Target, a GAF domain-containing protein from Bacilli: MSQKTERYELLIQQAKGLLTGEFDLVANMSNLASLIFSELPDLNGTSFYRYQNDELILGPFQGKPACMHIAVGAGVCGTVAETKQSEIVPDVHQFKGHIACDSASNSEIVVPIFQDGQFFGVLDLDSPKFNTFDEVDDHYLSQIAPIVFGVPAEKGVIA

Starting nanobody: QVQLVETGGGLVQPGGSLRLSCTASGFEFIYRNMNWVRQAPGKGLEWLSSIHSHGLDITYADSVKGRFTISRDNAKNTLYLQMNSLQPDDTAVYFCARSKNPGRPREFDYWGQGTQVTVSS

Backbone model:
């Protein structure tokens, strides 16, 4: 098991533990963005965007100020909102239609978030390095992002 | 080397069922999105279904929605297609295919030799 995989396995457990019994969406997105930003290497941004009124609107995030509104189809995040498929971008400067919200970012991953089959928004991670993200990141982040909707307390456990 | 090997094809009567399997080797199957594609005699390739690496995000072509079910067992490096209510126009060679990357889910970099499914009329 690679060091990256071990880090993600731990991150999933940390996220579930942090959000068990917690269902306030703003709080959960805030804490999960902070956890991801603090625990993964080489990030300069971790942002939730919420799909509202036919666009993406900035939610809780870590890092420098980000774009507040992103049209469907615009930039990496807007492309994910359109296709509902993750985007792994080795070099943001080569991405067609890239929006430069943070000039220090060189690579990016954006994963779609679904709640009960409905598109909720995206989770966006930025890195100052090239080629930071791969399919392992997509595999884990796609499972981590929906944890914001809450984790039920374990049945049969007496506190 | 990447290998994808389909099994489970055969002859079936209209209204029947078959379960196809695709065994993967030579890559980390757990992290890759997988697909089923078919080619009917004298026809082009038709994409049927995609499944995300974690197994929860699934899409189907309209032609098979409700009749076919894609699934995967990451512990066994195996992709499945359960095909129900088969009709003569489902006769084709069925291929499993690996997605090239998440952003282009219907671009495939590897696929197997295929398995023949024949629905007798």
């Amino acid at each position: 098991m690679s060091q990256k995989t071990e880090r993600y396995e731990l991150l999933i457990q940390q996220a579930k533990g942090l959000l068990t019994g917690e269902f306030d969406l703003v709080a959960n997105m805030s804490n999960l963005a902070s956890l991801i930003f603090s625990e993964l290497p080489d990030l300069n941004g971790t942002s939730f965007y919420r799909y509202q009124n036919d666009e993406l609107i900035l939610g809780p995030f870590q890092g420098k100020p980000a774009c507040m509104h992103i049209a469907v189809g615009a930039g990496v995040c807007g492309t994910v909102a359109e296709t509902k498929q993750s985007e792994i971008v080795p070099d943001v400067h080569q991405f067609k239609g890239h929006i430069a919200c943070d000039s220090a970012s060189n690579s990016e991953i954006v994963v779609p978030i679904f709640q009960d089959g409905q598109f909720f928004g995206v989770l966006d991670l930025d890195s100052p390095k090239f080629n930071t993200f791969d399919e392992v990141d997509d595999h884990y982040l796609s499972q981590i992002a929906p944890i914001v909707f809450g984790v039920p307390a374990e049945k049969g456990v007496i506190a | 080397q990447v290998q994808l090997v389909e099994t489970g094809g055969g002859l079936v009567q209209p209204g029947g069922s078959l379960r196809l399997s695709c065994t993967a080797s030579g890559f980390e199957f757990i992290y890759r999105n997988m697909n089923w594609v078919r080619q009917a005699p004298g026809k082009g390739l038709e994409w049927l279904s995609s499944i995300h690496s974690h197994g929860l995000d699934i899409t189907y072509a309209d032609s098979v929605k409700g009749r076919f079910t894609i699934s995967r067992d990451n512990a066994k490096n195996t992709l499945y297609l359960q095909m129900n209510s088969l009709q003569p126009d489902d006769t084709a060679v069925y291929f499993c295919a690996r997605s090239k990357n998440p952003g282009r889910p219907r671009e495939f970099d590897y696929w197997g030799q295929g398995t023949q499914v024949t629905v007798s009329s």

The site spans a helical face of the target, from Glu135 to Gln143, with nearby Thr5 and Phe114 and a loop and strand from Lys84 to Ile88. The binder's CDR1 and CDR2 loops meet the helix, while CDR3 lies along target Gln85, Ser86 and Ile88. All structures are computed, and every binding outcome is a prediction from a modeled interface, not a measurement. Each trial alters the incumbent, the best design so far.

## Trial 1: positions 52 and 53

CDR2 takes arginine in place of His52 and histidine in place of Ser53. The old residues hydrogen-bond to target Asp138 and His139, respectively. The variant scores far below the starting design, which stays. It has no reliable pose; the larger side chains may crowd the helix, though this trial cannot separate their effects.

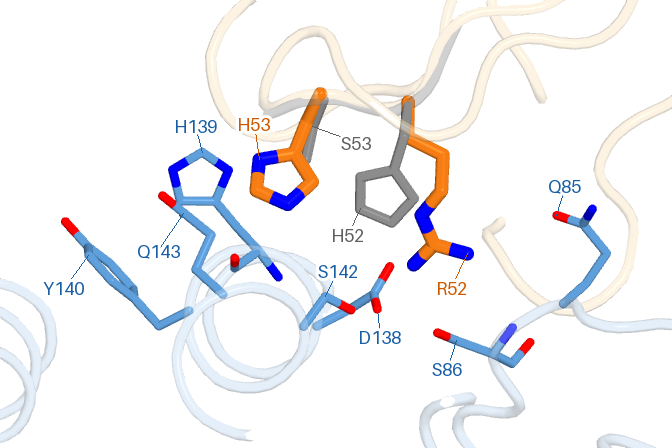
Arg52 and His53 (orange) replace His52 and Ser53 (gray), overlaid on the earlier pose near target Asp138 and His139 (blue). Throughout, dashed lines are the polar contacts of just the one model drawn; the text counts only contacts that most of the models share.

## Trial 2: position 103

The change is glutamate in place of Gly103, a CDR3 residue whose backbone hydrogen-bonds to that of target Ser86. The result is a large predicted loss. The binder's placement becomes uncertain, perhaps because this close backbone pairing needs glycine's small size or flexibility.

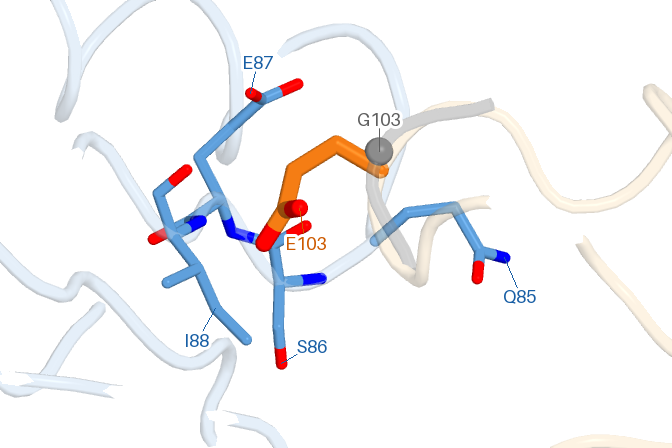
Glutamate in place of Gly103, overlaid on the earlier pose beside target Gln85 to Ile88.

## Trial 3: position 52

This trial puts tyrosine in place of His52, which rests against target Asp138 and hydrogen-bonds to it. Predicted binding is far weaker. No dependable complex emerges. Tyrosine can also donate a hydrogen bond, but its longer reach may not fit here.

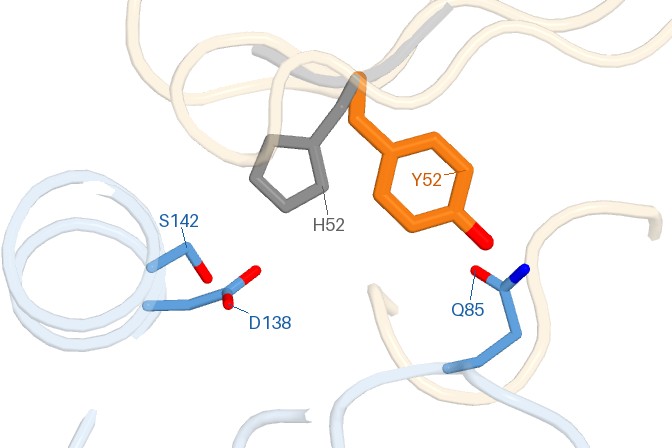
Tyrosine in place of His52, overlaid on the earlier pose near target Gln85, Asp138 and Ser142.

## Trial 4: position 52

With asparagine in place of His52, the partner of target Asp138 becomes a small amide. The variant is predicted to bind far worse. Its pose is unresolved, and polarity alone seems insufficient to replace the histidine ring.

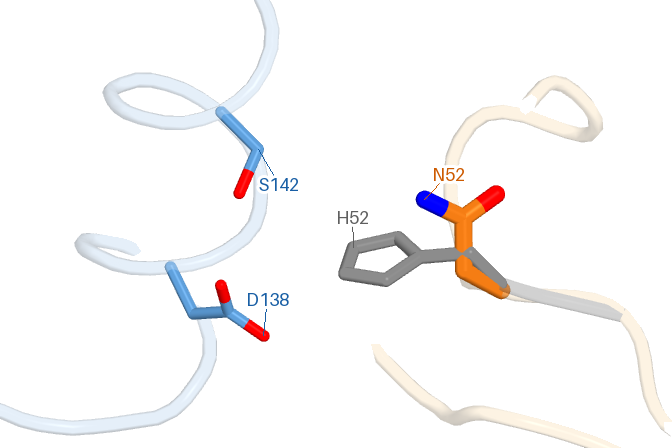
Asparagine in place of His52, overlaid on the earlier pose near target Asp138 and Ser142.

## Trial 5: position 53

CDR2 receives glycine in place of Ser53, the hydrogen-bond partner of target His139. This is predicted to be strongly deleterious. The model gives no trustworthy contacts, but removing the hydroxyl plausibly costs that bond and loosens the loop.

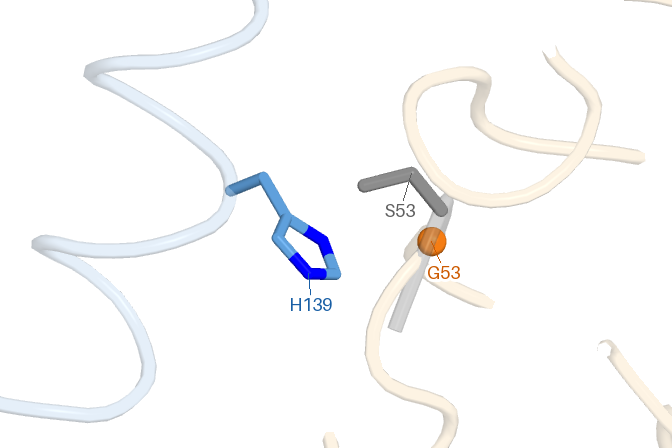
Glycine in place of Ser53, beside target His139.

## Trial 6: position 53

Here histidine in place of Ser53 is the only change, again at the hydrogen bond to target His139. It scores far below the incumbent, still the starting design. No clear binding mode appears, possibly because the ring is too bulky. This change alone could account for a loss like that in trial 1.

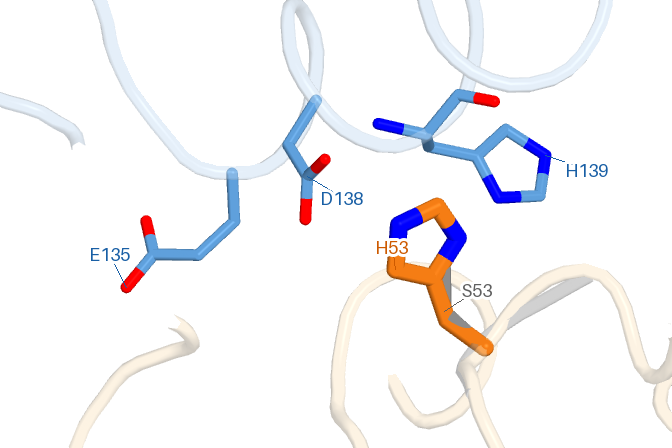
Histidine in place of Ser53, overlaid on the earlier pose near target Glu135, Asp138 and His139.

## Trial 7: position 57

Farther along CDR2 comes glutamine in place of Asp57, which only grazes target Phe114. The variant is predicted to bind better and becomes the incumbent. Gln57 lies against Phe114, and a longer, uncharged side chain probably suits that aromatic surface better than a carboxylate does.

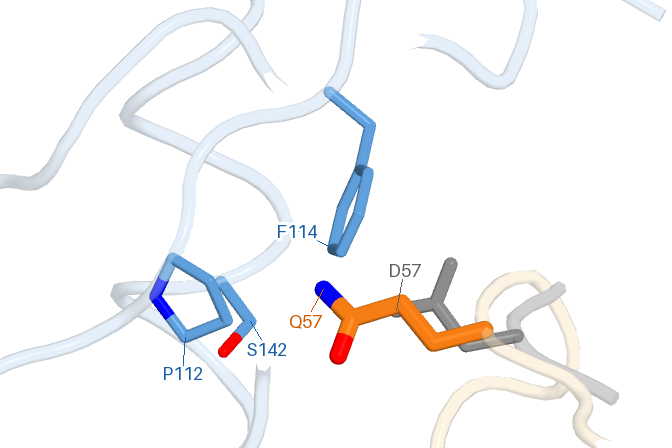
Glutamine in place of Asp57, near target Pro112, Phe114 and Ser142.

## Trial 8: position 52

Lysine in place of His52 exchanges the ring that hydrogen-bonds to target Asp138 for a flexible, positively charged chain. A large predicted loss follows. The binder cannot be placed with confidence, suggesting that a charge complementary to the aspartate does not substitute for histidine's shape.

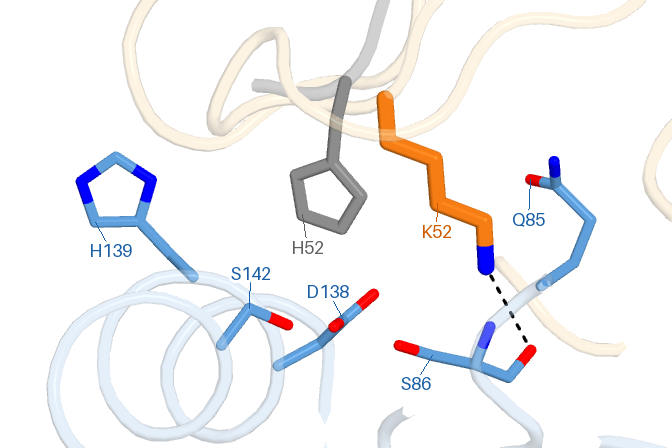
Lysine in place of His52, near target Asp138, His139 and Ser142.

## Trial 9: positions 32 and 54

CDR1 takes lysine in place of Arg32, and CDR2 takes serine in place of His54. In the incumbent, Arg32 just brushes target Glu135, while His54 contacts target Ser142 and Gln143. Predicted binding is far stronger, and both changes carry forward.

Lys32 forms a salt bridge with target Glu135. Ser54 keeps the contact with target Gln143, which binder Leu56 now also reaches. Better charge pairing and a less crowded CDR2 may both help, but this trial cannot divide the credit.

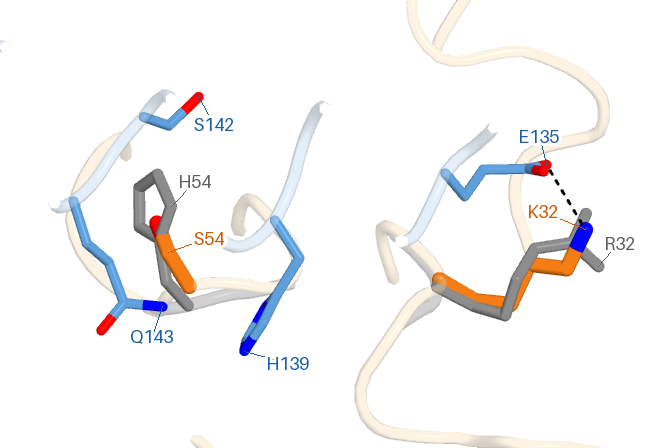
Lysine in place of Arg32 and serine in place of His54, near target Glu135, Ser142 and Gln143.

## Trial 10: position 54

Histidine in place of Ser54 restores the earlier neighbor of target Gln143 while keeping binder Lys32. The variant scores below the incumbent. His54 regains target Ser142, but binder Leu56 loses Gln143. Serine thus appears to contribute in its own right, perhaps by letting Leu56 approach the helix.

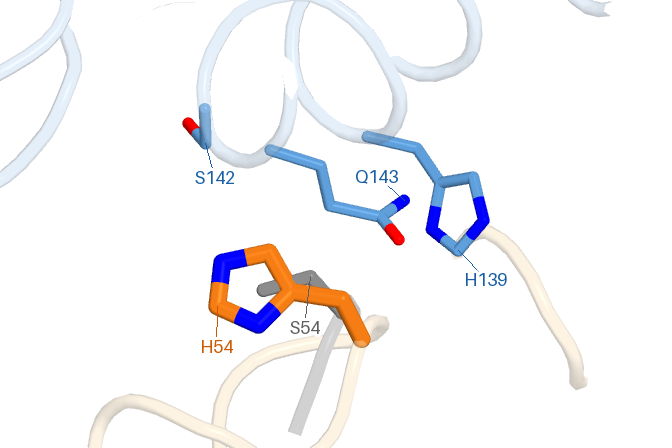
Histidine in place of Ser54, near target His139, Ser142 and Gln143.

## Trial 11: position 99

CDR3 receives threonine in place of Ser99, which has no persistent contact with the target. The change is predicted to be beneficial and joins the incumbent. Thr99 has no lasting contact either, so the interface does not explain the gain. Its branched side chain might steady the loop.

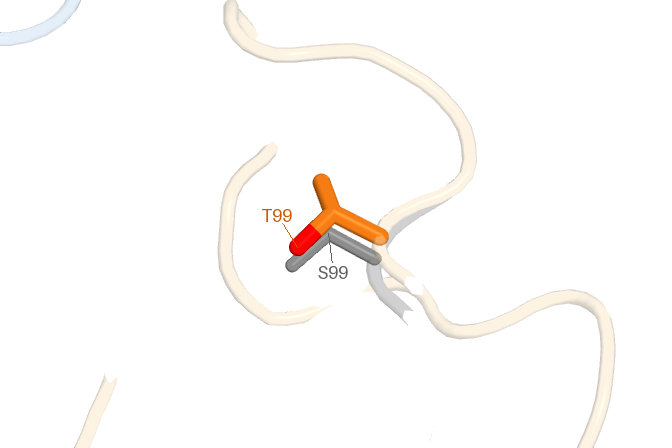
Threonine in place of Ser99, with no target residue close enough to show.

## Trial 12: position 54

Valine in place of Ser54 alters the residue lying against target Gln143. The variant is predicted to bind far worse. Val54 touches target His139 and Gln143, but binder Leu56 loses Gln143 and binder Tyr31 loses its hydrogen bond to target Thr5. As with histidine, extra bulk may displace contacts elsewhere.

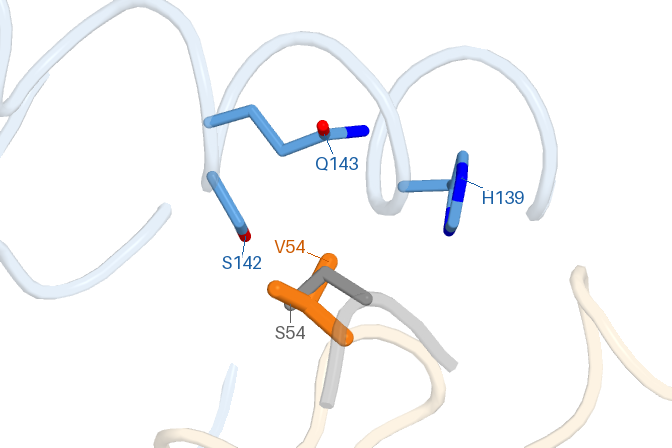
Valine in place of Ser54, near target His139, Ser142 and Gln143.

## Trial 13: position 52

The change is leucine in place of His52, which now hydrogen-bonds to both Asp138 and Ser142 of the target. It scores far below the incumbent. The model settles on no convincing pose, plausibly because leucine's nonpolar side chain can make neither bond.

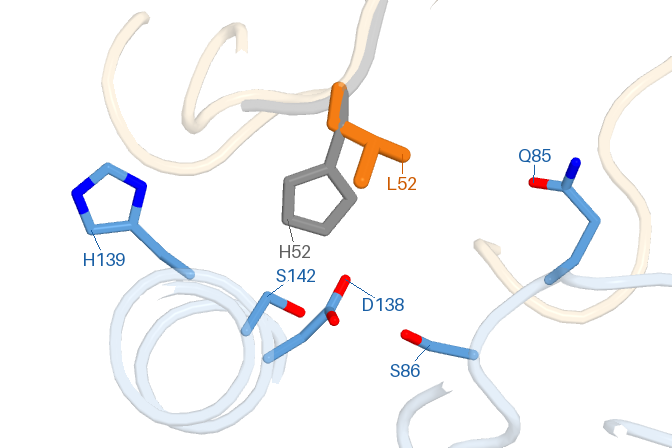
Leucine in place of His52, overlaid on the earlier pose near target Asp138 and Ser142.

## Trial 14: position 52

Asparagine in place of His52 returns on the current incumbent, where the ring bonds to target Asp138 and Ser142. The predicted loss is again large. This time a pose is available: Asn52 makes neither hydrogen bond and only skims Ser142, while binder Tyr31 and Pro102 lose contact with target Glu135. The amide is probably too short to anchor the loop.

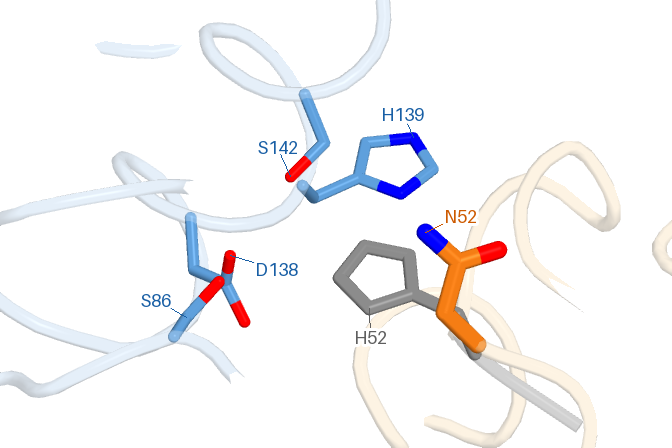
Asparagine in place of His52, near target Ser86, Asp138 and Ser142.

## Trial 15: positions 32 and 53

This trial combines glycine in place of Lys32 with arginine in place of Ser53. Lys32 forms the salt bridge to target Glu135, and Ser53 touches and hydrogen-bonds to target His139. Together the changes are predicted to be strongly deleterious, so the incumbent stays. The pose is uncertain. A missing charge pair, crowding at position 53, or both could be responsible.

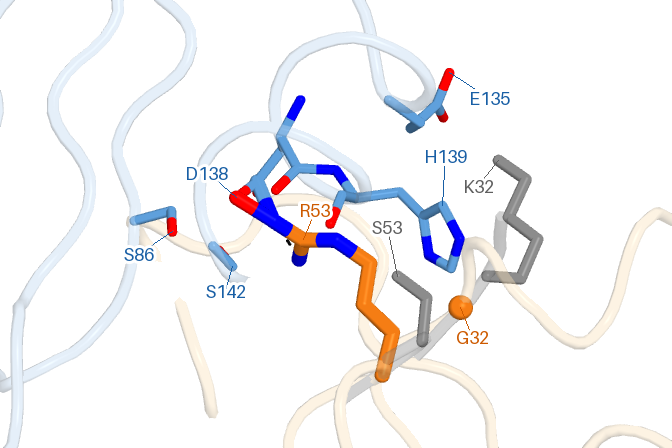
Glycine in place of Lys32 and arginine in place of Ser53, overlaid on the earlier pose near target Glu135 and His139.

## The best design and what the target favors

Best design: QVQLVETGGGLVQPGGSLRLSCTASGFEFIYKNMNWVRQAPGKGLEWLSSIHSSGLQITYADSVKGRFTISRDNAKNTLYLQMNSLQPDDTAVYFCARTKNPGRPREFDYWGQGTQVTVSS

It differs from the start by Lys32, Ser54, Gln57 and Thr99, and is predicted to bind far better.

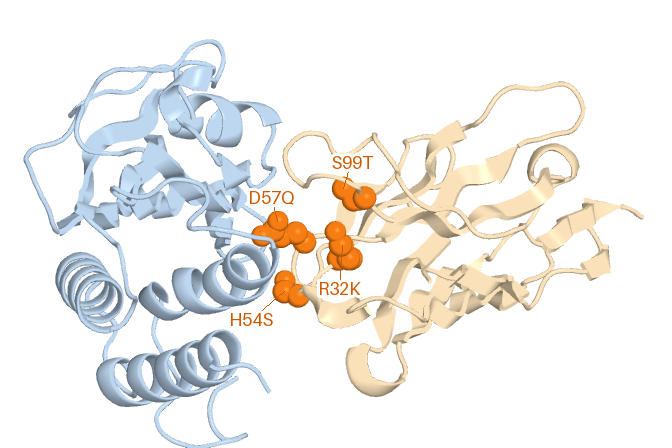
The final complex, with the target pale blue, the binder pale orange and the changed side chains as orange spheres.

The predictions favor a closely fitted, polar CDR2 against the target helix. Binder His52 hydrogen-bonds to target Asp138 and Ser142, and binder Ser53 to target His139. Every variant that replaces either scores far lower, which suggests that geometry matters as much as polarity or charge. Position 54 favors a small serine, apparently leaving room for binder Leu56 to reach target Gln143, and position 57 favors neutral glutamine over aspartate beside target Phe114.

In CDR1, Ile30 and Tyr31 lie against target His139, with Tyr31 also bonding to target Thr5. Binder Lys32 pairs with target Glu135, although its separate benefit is not established. In CDR3, Gly103 pairs with the backbone of target Ser86, flanked by contacts from binder Pro102 and Pro105. Threonine is favored at position 99, presumably for an indirect reason.

The predictions argue against replacing binder His52 or Ser53, adding bulk at position 54, or putting glutamate at position 103. An added local contact can accompany weaker predicted binding when others are lost, so each change is best judged across the whole interface.